The target is a cyclophilin TM1367-like domain-containing protein from Euryarchaeota.

Target sequence: MRRRRRSPSGGGSRSGAARVATEAAENVVSITLDEAAAPRSVTIFREVTGLKHHAVGKMPLVFRFEDVSLFKPKIGKGVGIIPENTPTGEVPAFTLAMTNDSRRGAGMVGIRETPNAEFGPTAEPLTGTNVIGKVLDAGSLAKMREGTTVYVREVK

Starting minibinder sequence: DEFLAILRRRQAEEIETVRPVNPELARLLARRLRVESEQGEVFGFGPFDPDDPDERALDAAYRELSEEDFDRLVLGFLMVYRRAYDEYRAR

The two are predicted to dock like this:
């Protein structure tokens, strides 16, 4: 069943590199980003998570329900997320997607752990879904906790 | 269906928490909830009529929100969906 309206954003560590690495390893997802297929969305995603300037980005995990995890980085007012790389059929498991401006929940980032032919990973219609990449490590996804900051590592 | 009845009741309650802070938004949300319920639709998924002045007013009310307030509103309705599901499952 589709979810509506969820259409679902430091200071860094003070304890040094070893502690930062430990925290990132415990609450991090490794992803690939499909810049060729979704160049505008990937650019926005890198900017709002901090991946543009840092090896490890971050975004708040705001909601988990069943196999869906929703994140809401701060996008900024006036930043457009034009429809881009929208799926035409079944969205595979572990697809990373962003809700586009055709929906009121634009800017929500989502990951779903199972395939879905009706909705994108942010639980929006396929036309409201920009596919921006893939999640590589299912085990890390299971460890994440709602209400925490999740760290993101891009694998090239 | 019982899940939809629980969901609609909880959505109405959530809208009432908005009313003290933003009465026009709450009025528009309550209208949208009623219209979609009468159509047998799940809140937020029903047809949108771009010529309906109340639909245009709802869009305008959303655009007037700060990003923080909009995100809080969306999260509130996500939490309502989960709470409705938990209530339904407990039966």

All structures and binding effects are computed predictions, not experimental measurements.

## Round 1

Q: The starting binder, the initial reference, changes Glu67 to His and Leu75 to Ile in helix 4. Glu67 salt-bridges target Lys72, touches Lys74 and hydrogen-bonds to the Ile75 and Gly76 backbone; binder Leu75 touches target Val62. Would this variant be preferred?

A: No, the reference is predicted to bind better. The binder shifts, with His67 meeting target Arg104 and Gly105, and Ile75 touching target Val62 and Met108. Losing Glu67's network probably hurts, though neither substitution is tested alone.

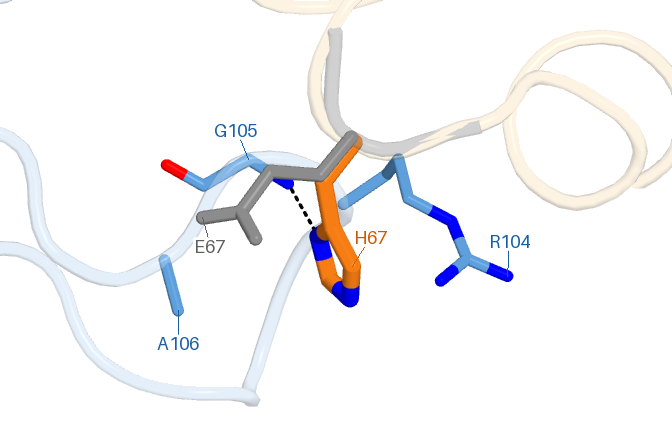
Glu67 (gray) to His (orange), overlaid near target Arg104, Gly105 and Ala106 (blue). The close-ups each come from a single predicted structure, whose polar contacts are dashed; the text follows the consensus of the predictions, so the two can differ.

## Round 2

Q: Binder Glu68, in helix 4, grazes target Lys74. Would Glu68 to Asp disrupt binding?

A: No, predicted binding looks undisturbed. The pose shifts and Asp68 salt-bridges Lys74, perhaps too exposed a pairing to add much. The reference stays.

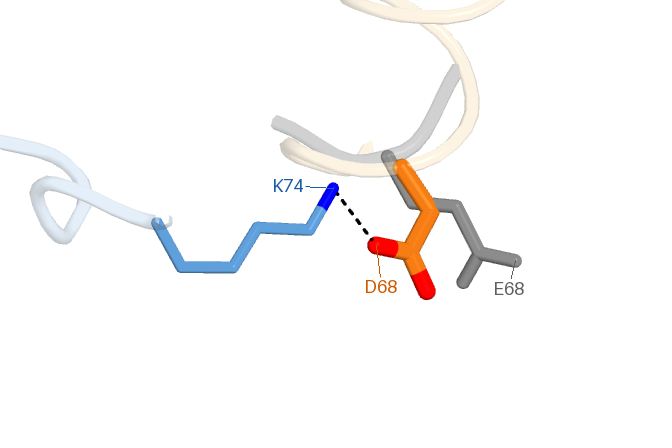
Glu68 to Asp, with target Lys74.

## Round 3

Q: Binder loop residue Phe48 brushes target Arg104. Is the Phe48 to Ile variant a stronger or weaker binder?

A: Neither; it is modelled on par with the reference, which stays. In a shifted pose, Ile48 rests against target Arg103, apparently trading one minor contact for another.

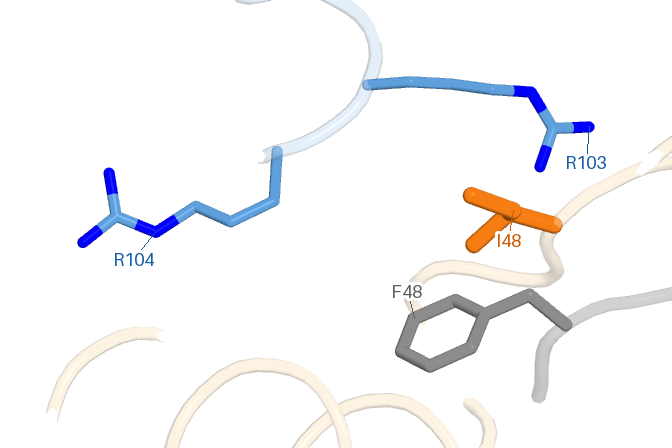
Phe48 to Ile, with target Arg103 and Arg104.

## Round 4

Q: Binder Tyr62 (helix 3) lies against target Arg104, and Leu78 (helix 4) against target Pro8, Phe63 and Leu70. True or false: Tyr62 to Ile with Leu78 to Asp strengthens binding.

A: False; predicted binding gets far weaker, with no reliable placement on the target. Burying a carboxylate in a hydrophobic patch is a likely cost, though Ile62 may contribute.

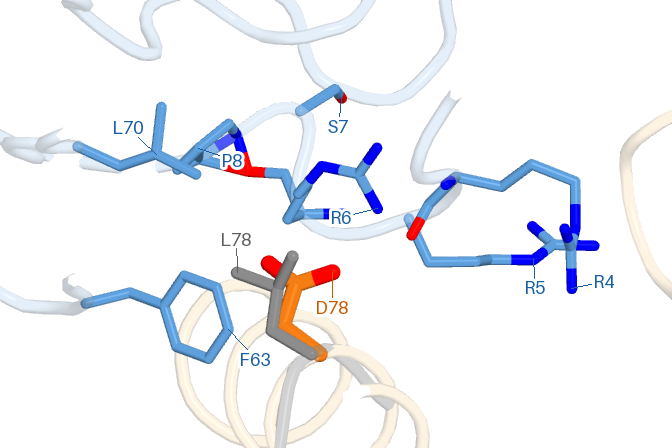
Leu78 to Asp, overlaid near target Pro8, Phe63 and Leu70.

## Round 5

Q: Binder Glu67 engages target Lys72 and the loop from Lys74 through Gly76. Imagine changing only Glu67 to Asp. How would affinity compare?

A: Predicted affinity is far lower, and no convincing complex forms. Aspartate keeps the charge but is one carbon shorter, so it probably cannot reach both the lysine and the loop backbone.

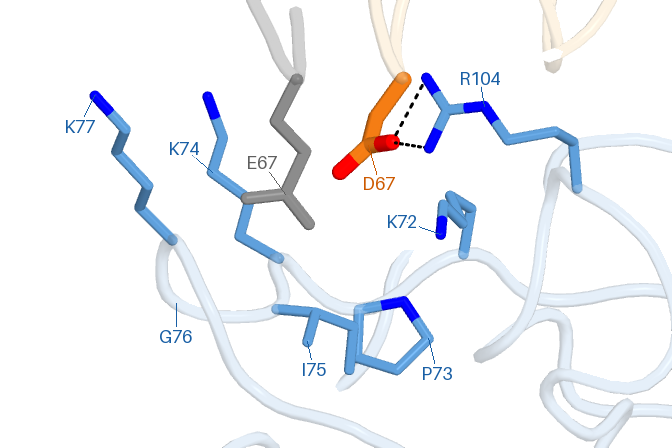
Glu67 to Asp, with target Lys72, Lys74, Ile75 and Gly76.

## Round 6

Q: In binder helix 4, Glu68 grazes target Lys74, while Tyr85 touches target Phe65 and hydrogen-bonds to Glu66. Would a variant with Glu68 to Asp and Tyr85 to Met bind better or worse?

A: Better, by prediction, and it becomes the reference. Asp68 salt-bridges Lys74, and Met85 keeps the Phe65 contact. The pose shifts, bringing binder Leu75 against target Phe63 and binder Arg89 into a salt bridge with target Glu66. Since Asp68 alone is neutral, flexible Met85 may allow a better fit, by itself or together with Asp68.

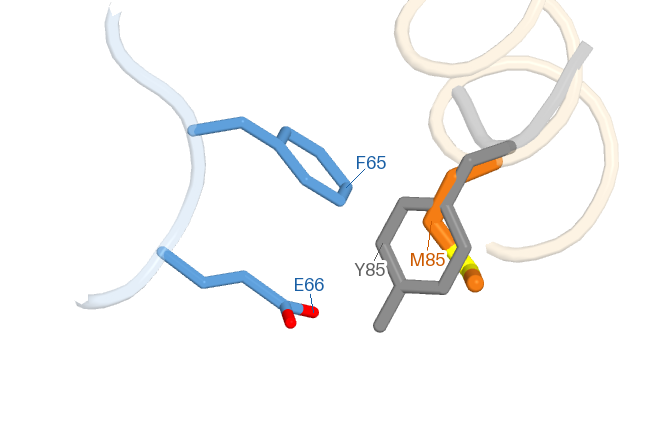
Tyr85 to Met, with target Phe65 and Glu66.

## Round 7

Q: In binder helix 4, Asp71 salt-bridges target Lys72 and Lys74. Binder Arg82 lies across target Phe63 and Phe65, hydrogen-bonds to the Arg64 backbone and salt-bridges Glu146. Would Asp71 to Trp with Arg82 to Ile be preferred?

A: No, the reference is expected to bind better. The variant docks differently, with Trp71 grazing target Val20 and Tyr151, and Ile82 against target Val28 and Arg153. The two lost charges may help orient the helix.

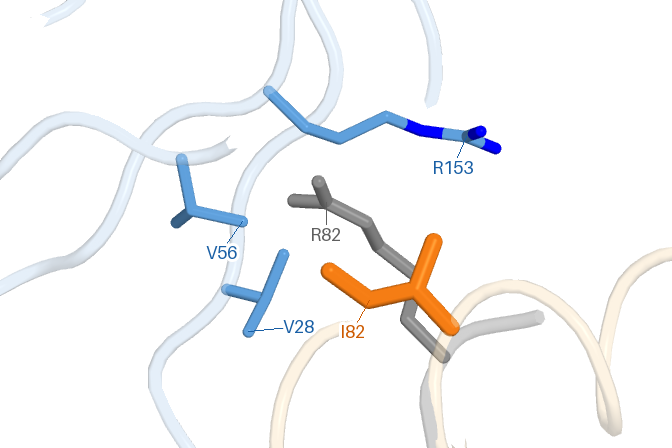
Arg82 to Ile, overlaid near target Val28, Val56 and Arg153.

## Round 8

Q: Binder Phe48 now touches target Arg103, and Glu67 still holds target Lys72 and the adjoining loop. Would Phe48 to Leu with Glu67 to Tyr disrupt binding?

A: Yes, predicted binding is severely disrupted. Leu48 has no lasting contact, and Tyr67 lies against target Arg104. The shifted binder gains some contacts but loses its backbone hydrogen bonds to target Lys77 and its Asp68 salt bridge. Bulky, neutral tyrosine probably cannot stand in for glutamate.

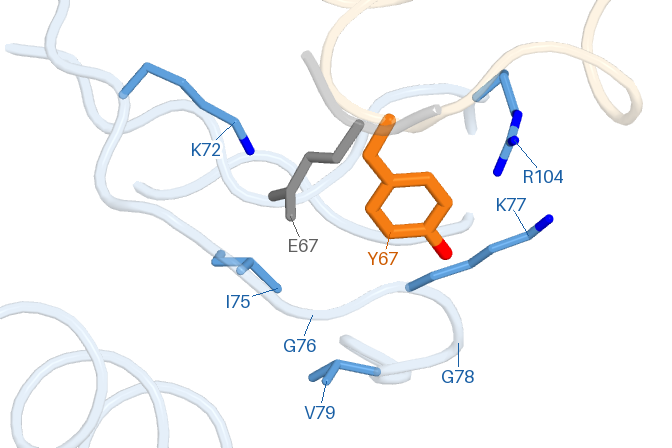
Glu67 to Tyr, with target Lys72, Ile75, Gly76, Lys77 and Arg104.

## Round 9

Q: In binder helix 3, Tyr62 touches target Arg104, and Arg63 makes a backbone hydrogen bond to target Lys77. Does Tyr62 to Val with Arg63 to Glu give a stronger or weaker binder?

A: Neither; it is predicted to match the reference, which stays. Val62 loses the contact, and binder Arg32 comes near the like-charged Arg104. Glu63 keeps the backbone bond, which may explain why charge reversal is tolerated.

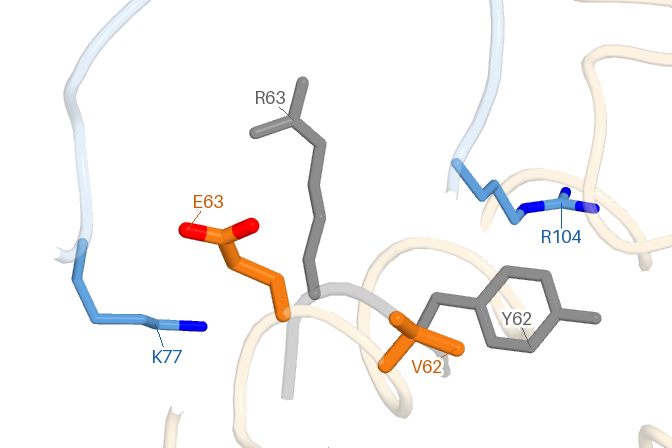
Tyr62 to Val and Arg63 to Glu, with target Lys77 and Arg104.

## Round 10

Q: Binder Arg82 engages target Phe63, Arg64, Phe65 and Glu146, and binder Met85 also touches Phe65. True or false: Arg82 to Phe with Met85 to Gln strengthens binding.

A: False; computed binding is much weaker, with no dependable pose. Phenylalanine cannot make arginine's polar bonds, and glutamine is less hydrophobic than methionine, so either could be responsible.

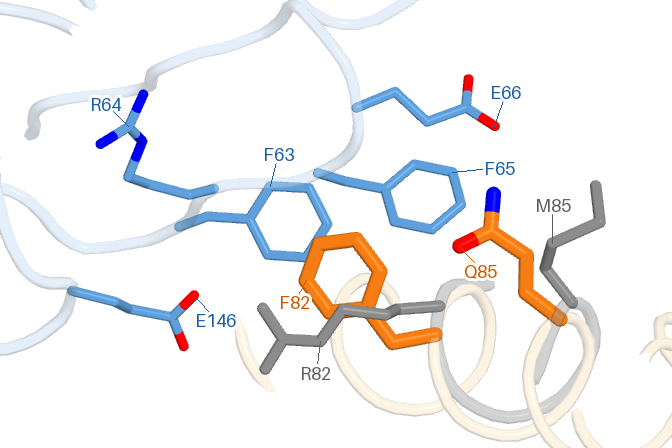
Arg82 to Phe and Met85 to Gln, overlaid near target Phe63, Arg64, Phe65 and Glu146.

## Round 11

Q: Binder loop residue Ser66 brushes target Lys77, and Asp68 salt-bridges target Lys74. Imagine Ser66 to Ala with Asp68 to Ala. How would affinity compare?

A: Predicted affinity is lower. Neither alanine keeps a stable contact. The lost salt bridge may matter, or serine may be capping the start of helix 4.

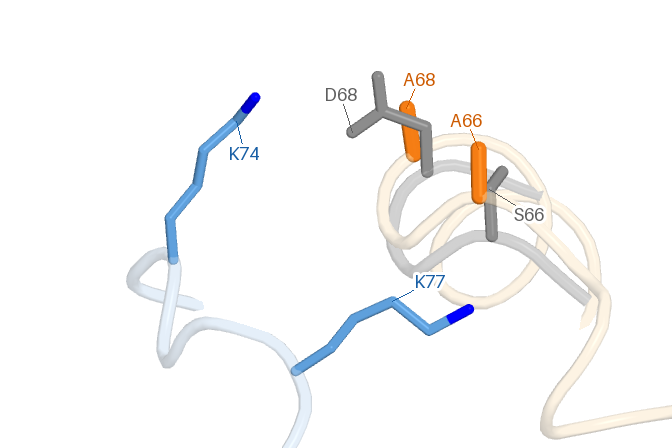
Ser66 to Ala and Asp68 to Ala, with target Lys74 and Lys77.

## Round 12

Q: Binder Glu64, in helix 3, only skims target Lys77. Would the Glu64 to Ala variant bind better or worse?

A: Neither; modelled binding is about the same, and the reference stays. Alanine skims Lys77 too, suggesting that this charge contributes little.

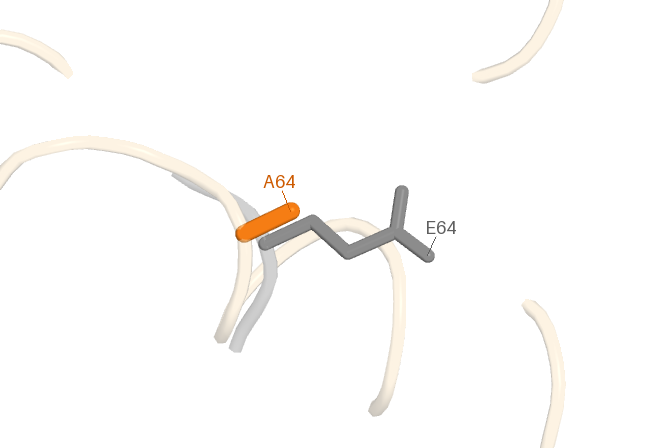
Glu64 to Ala, with no target residue near enough to draw.

## Round 13

Q: Binder Phe48 touches target Arg103, while Arg82 engages target Phe63 through Phe65 and Glu146. Would Phe48 to Gln with Arg82 to Leu be preferred?

A: No, the reference is predicted to bind better. The binder sits differently, with Gln48 lacking a steady partner and Leu82 against target Val28 and Arg153. The resemblance to round 7 suggests that arginine's polar bonds help set the pose.

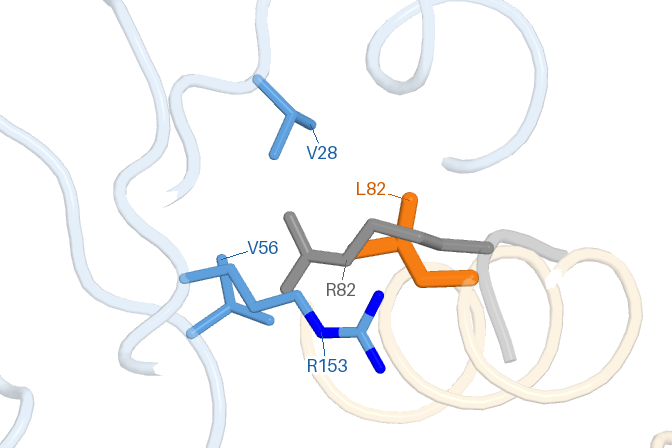
Arg82 to Leu, overlaid near target Val28, Val56 and Arg153.

## Round 14

Q: Binder loop residue Phe45 touches target Ala123, and Asp71 pairs with target Lys72 and Lys74. Would Phe45 to Met with Asp71 to Arg disrupt binding?

A: Yes, predicted binding falls sharply, and the binder cannot be placed reliably. The lysines probably repel Arg71, though an effect of Met45 cannot be excluded.

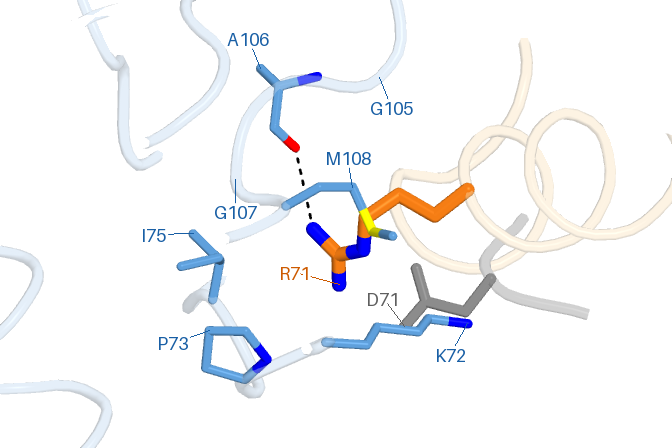
Asp71 to Arg, with target Lys72, Pro73, Ile75 and Met108.

## Round 15

Q: Binder Arg63 makes a backbone hydrogen bond to target Lys77. Is the Arg63 to Ala variant a stronger or weaker binder?

A: Stronger, by prediction, and it becomes the reference. Ala63 keeps the same bond, so contacts do not explain the gain. Removing positive charge near Lys77 might help, although Glu63 brings no gain when paired with Val62.

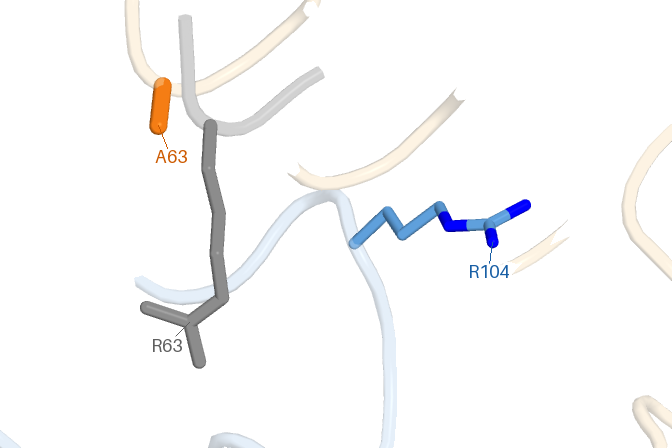
Arg63 to Ala, with target Arg104.

## Round 16

Q: Binder Phe48 now rests against target Arg104. True or false: Phe48 to Ile strengthens binding.

A: False; predicted binding is essentially unchanged, and the reference stays. Ile48 makes no persistent contact, suggesting that this loop contact is dispensable.

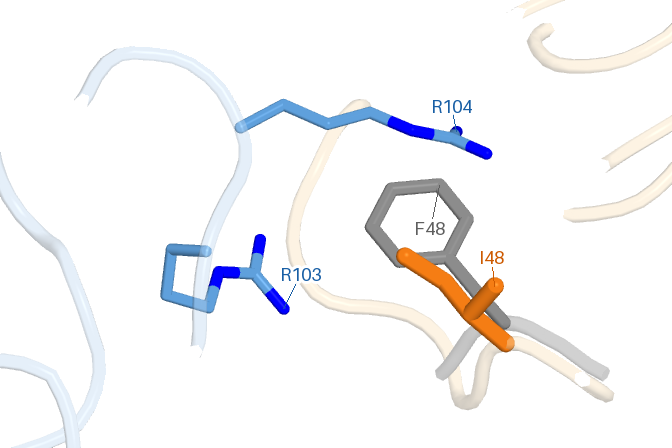
Phe48 to Ile, with target Arg103 and Arg104.

## Round 17

Q: Binder Leu75 covers target Val62 and Phe63, and Leu78 covers target Phe63 and Leu70. Imagine Leu75 to Ala with Leu78 to Gln. How would affinity compare?

A: Expected affinity is far lower, with no trustworthy pose. Shrinking one leucine and making the other polar probably undoes the hydrophobic packing on the target's strands.

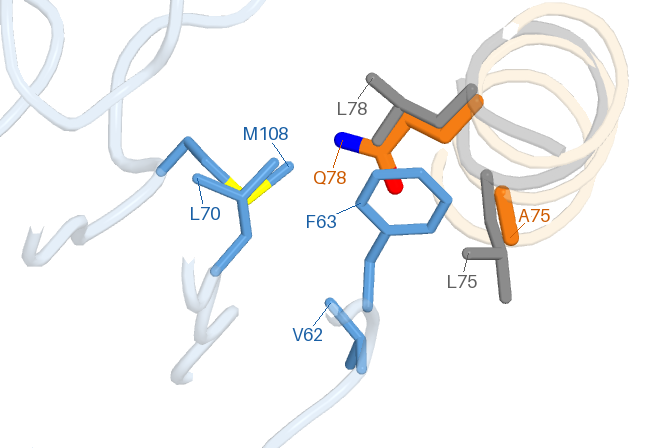
Leu75 to Ala and Leu78 to Gln, overlaid near target Val62, Phe63, Leu70 and Met108.

## What this target wants from a binder

The best predicted design comes from round 15 and carries Arg63 to Ala, Glu68 to Asp and Tyr85 to Met.

Final sequence: DEFLAILRRRQAEEIETVRPVNPELARLLARRLRVESEQGEVFGFGPFDPDDPDERALDAAYAELSEDDFDRLVLGFLMVYRRAMDEYRAR

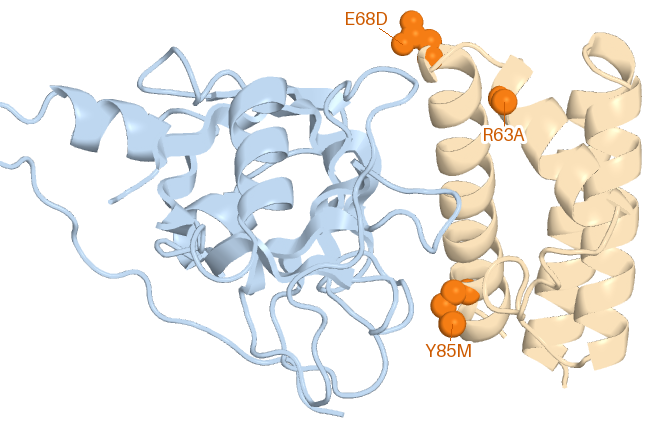
The final complex, with the target pale blue, the binder pale orange and side chains that differ from the start as orange spheres.

The predictions favor an interface carried by binder helix 4. It begins with acids facing target Lys72 and Lys74: glutamate at 67, where length appears essential, and aspartates at 68 and 71. Leucines at 75 and 78 then cover target Val62, Phe63 and Leu70. Further along, Arg82 combines packing on the target's aromatic rings with polar bonds, Met85 meets target Phe65, and Arg89 pairs with target Glu146. Elsewhere in the binder, alanine is favored over arginine at 63, while 48, 62 and 64 tolerate some change.

The predictions disfavor shortening or replacing binder Glu67, bulk or positive charge at 71, polar residues at 78 and purely hydrophobic residues at 82. Of these warnings, only the one against shortening Glu67 rests on a single substitution; the others are inferred from pairs.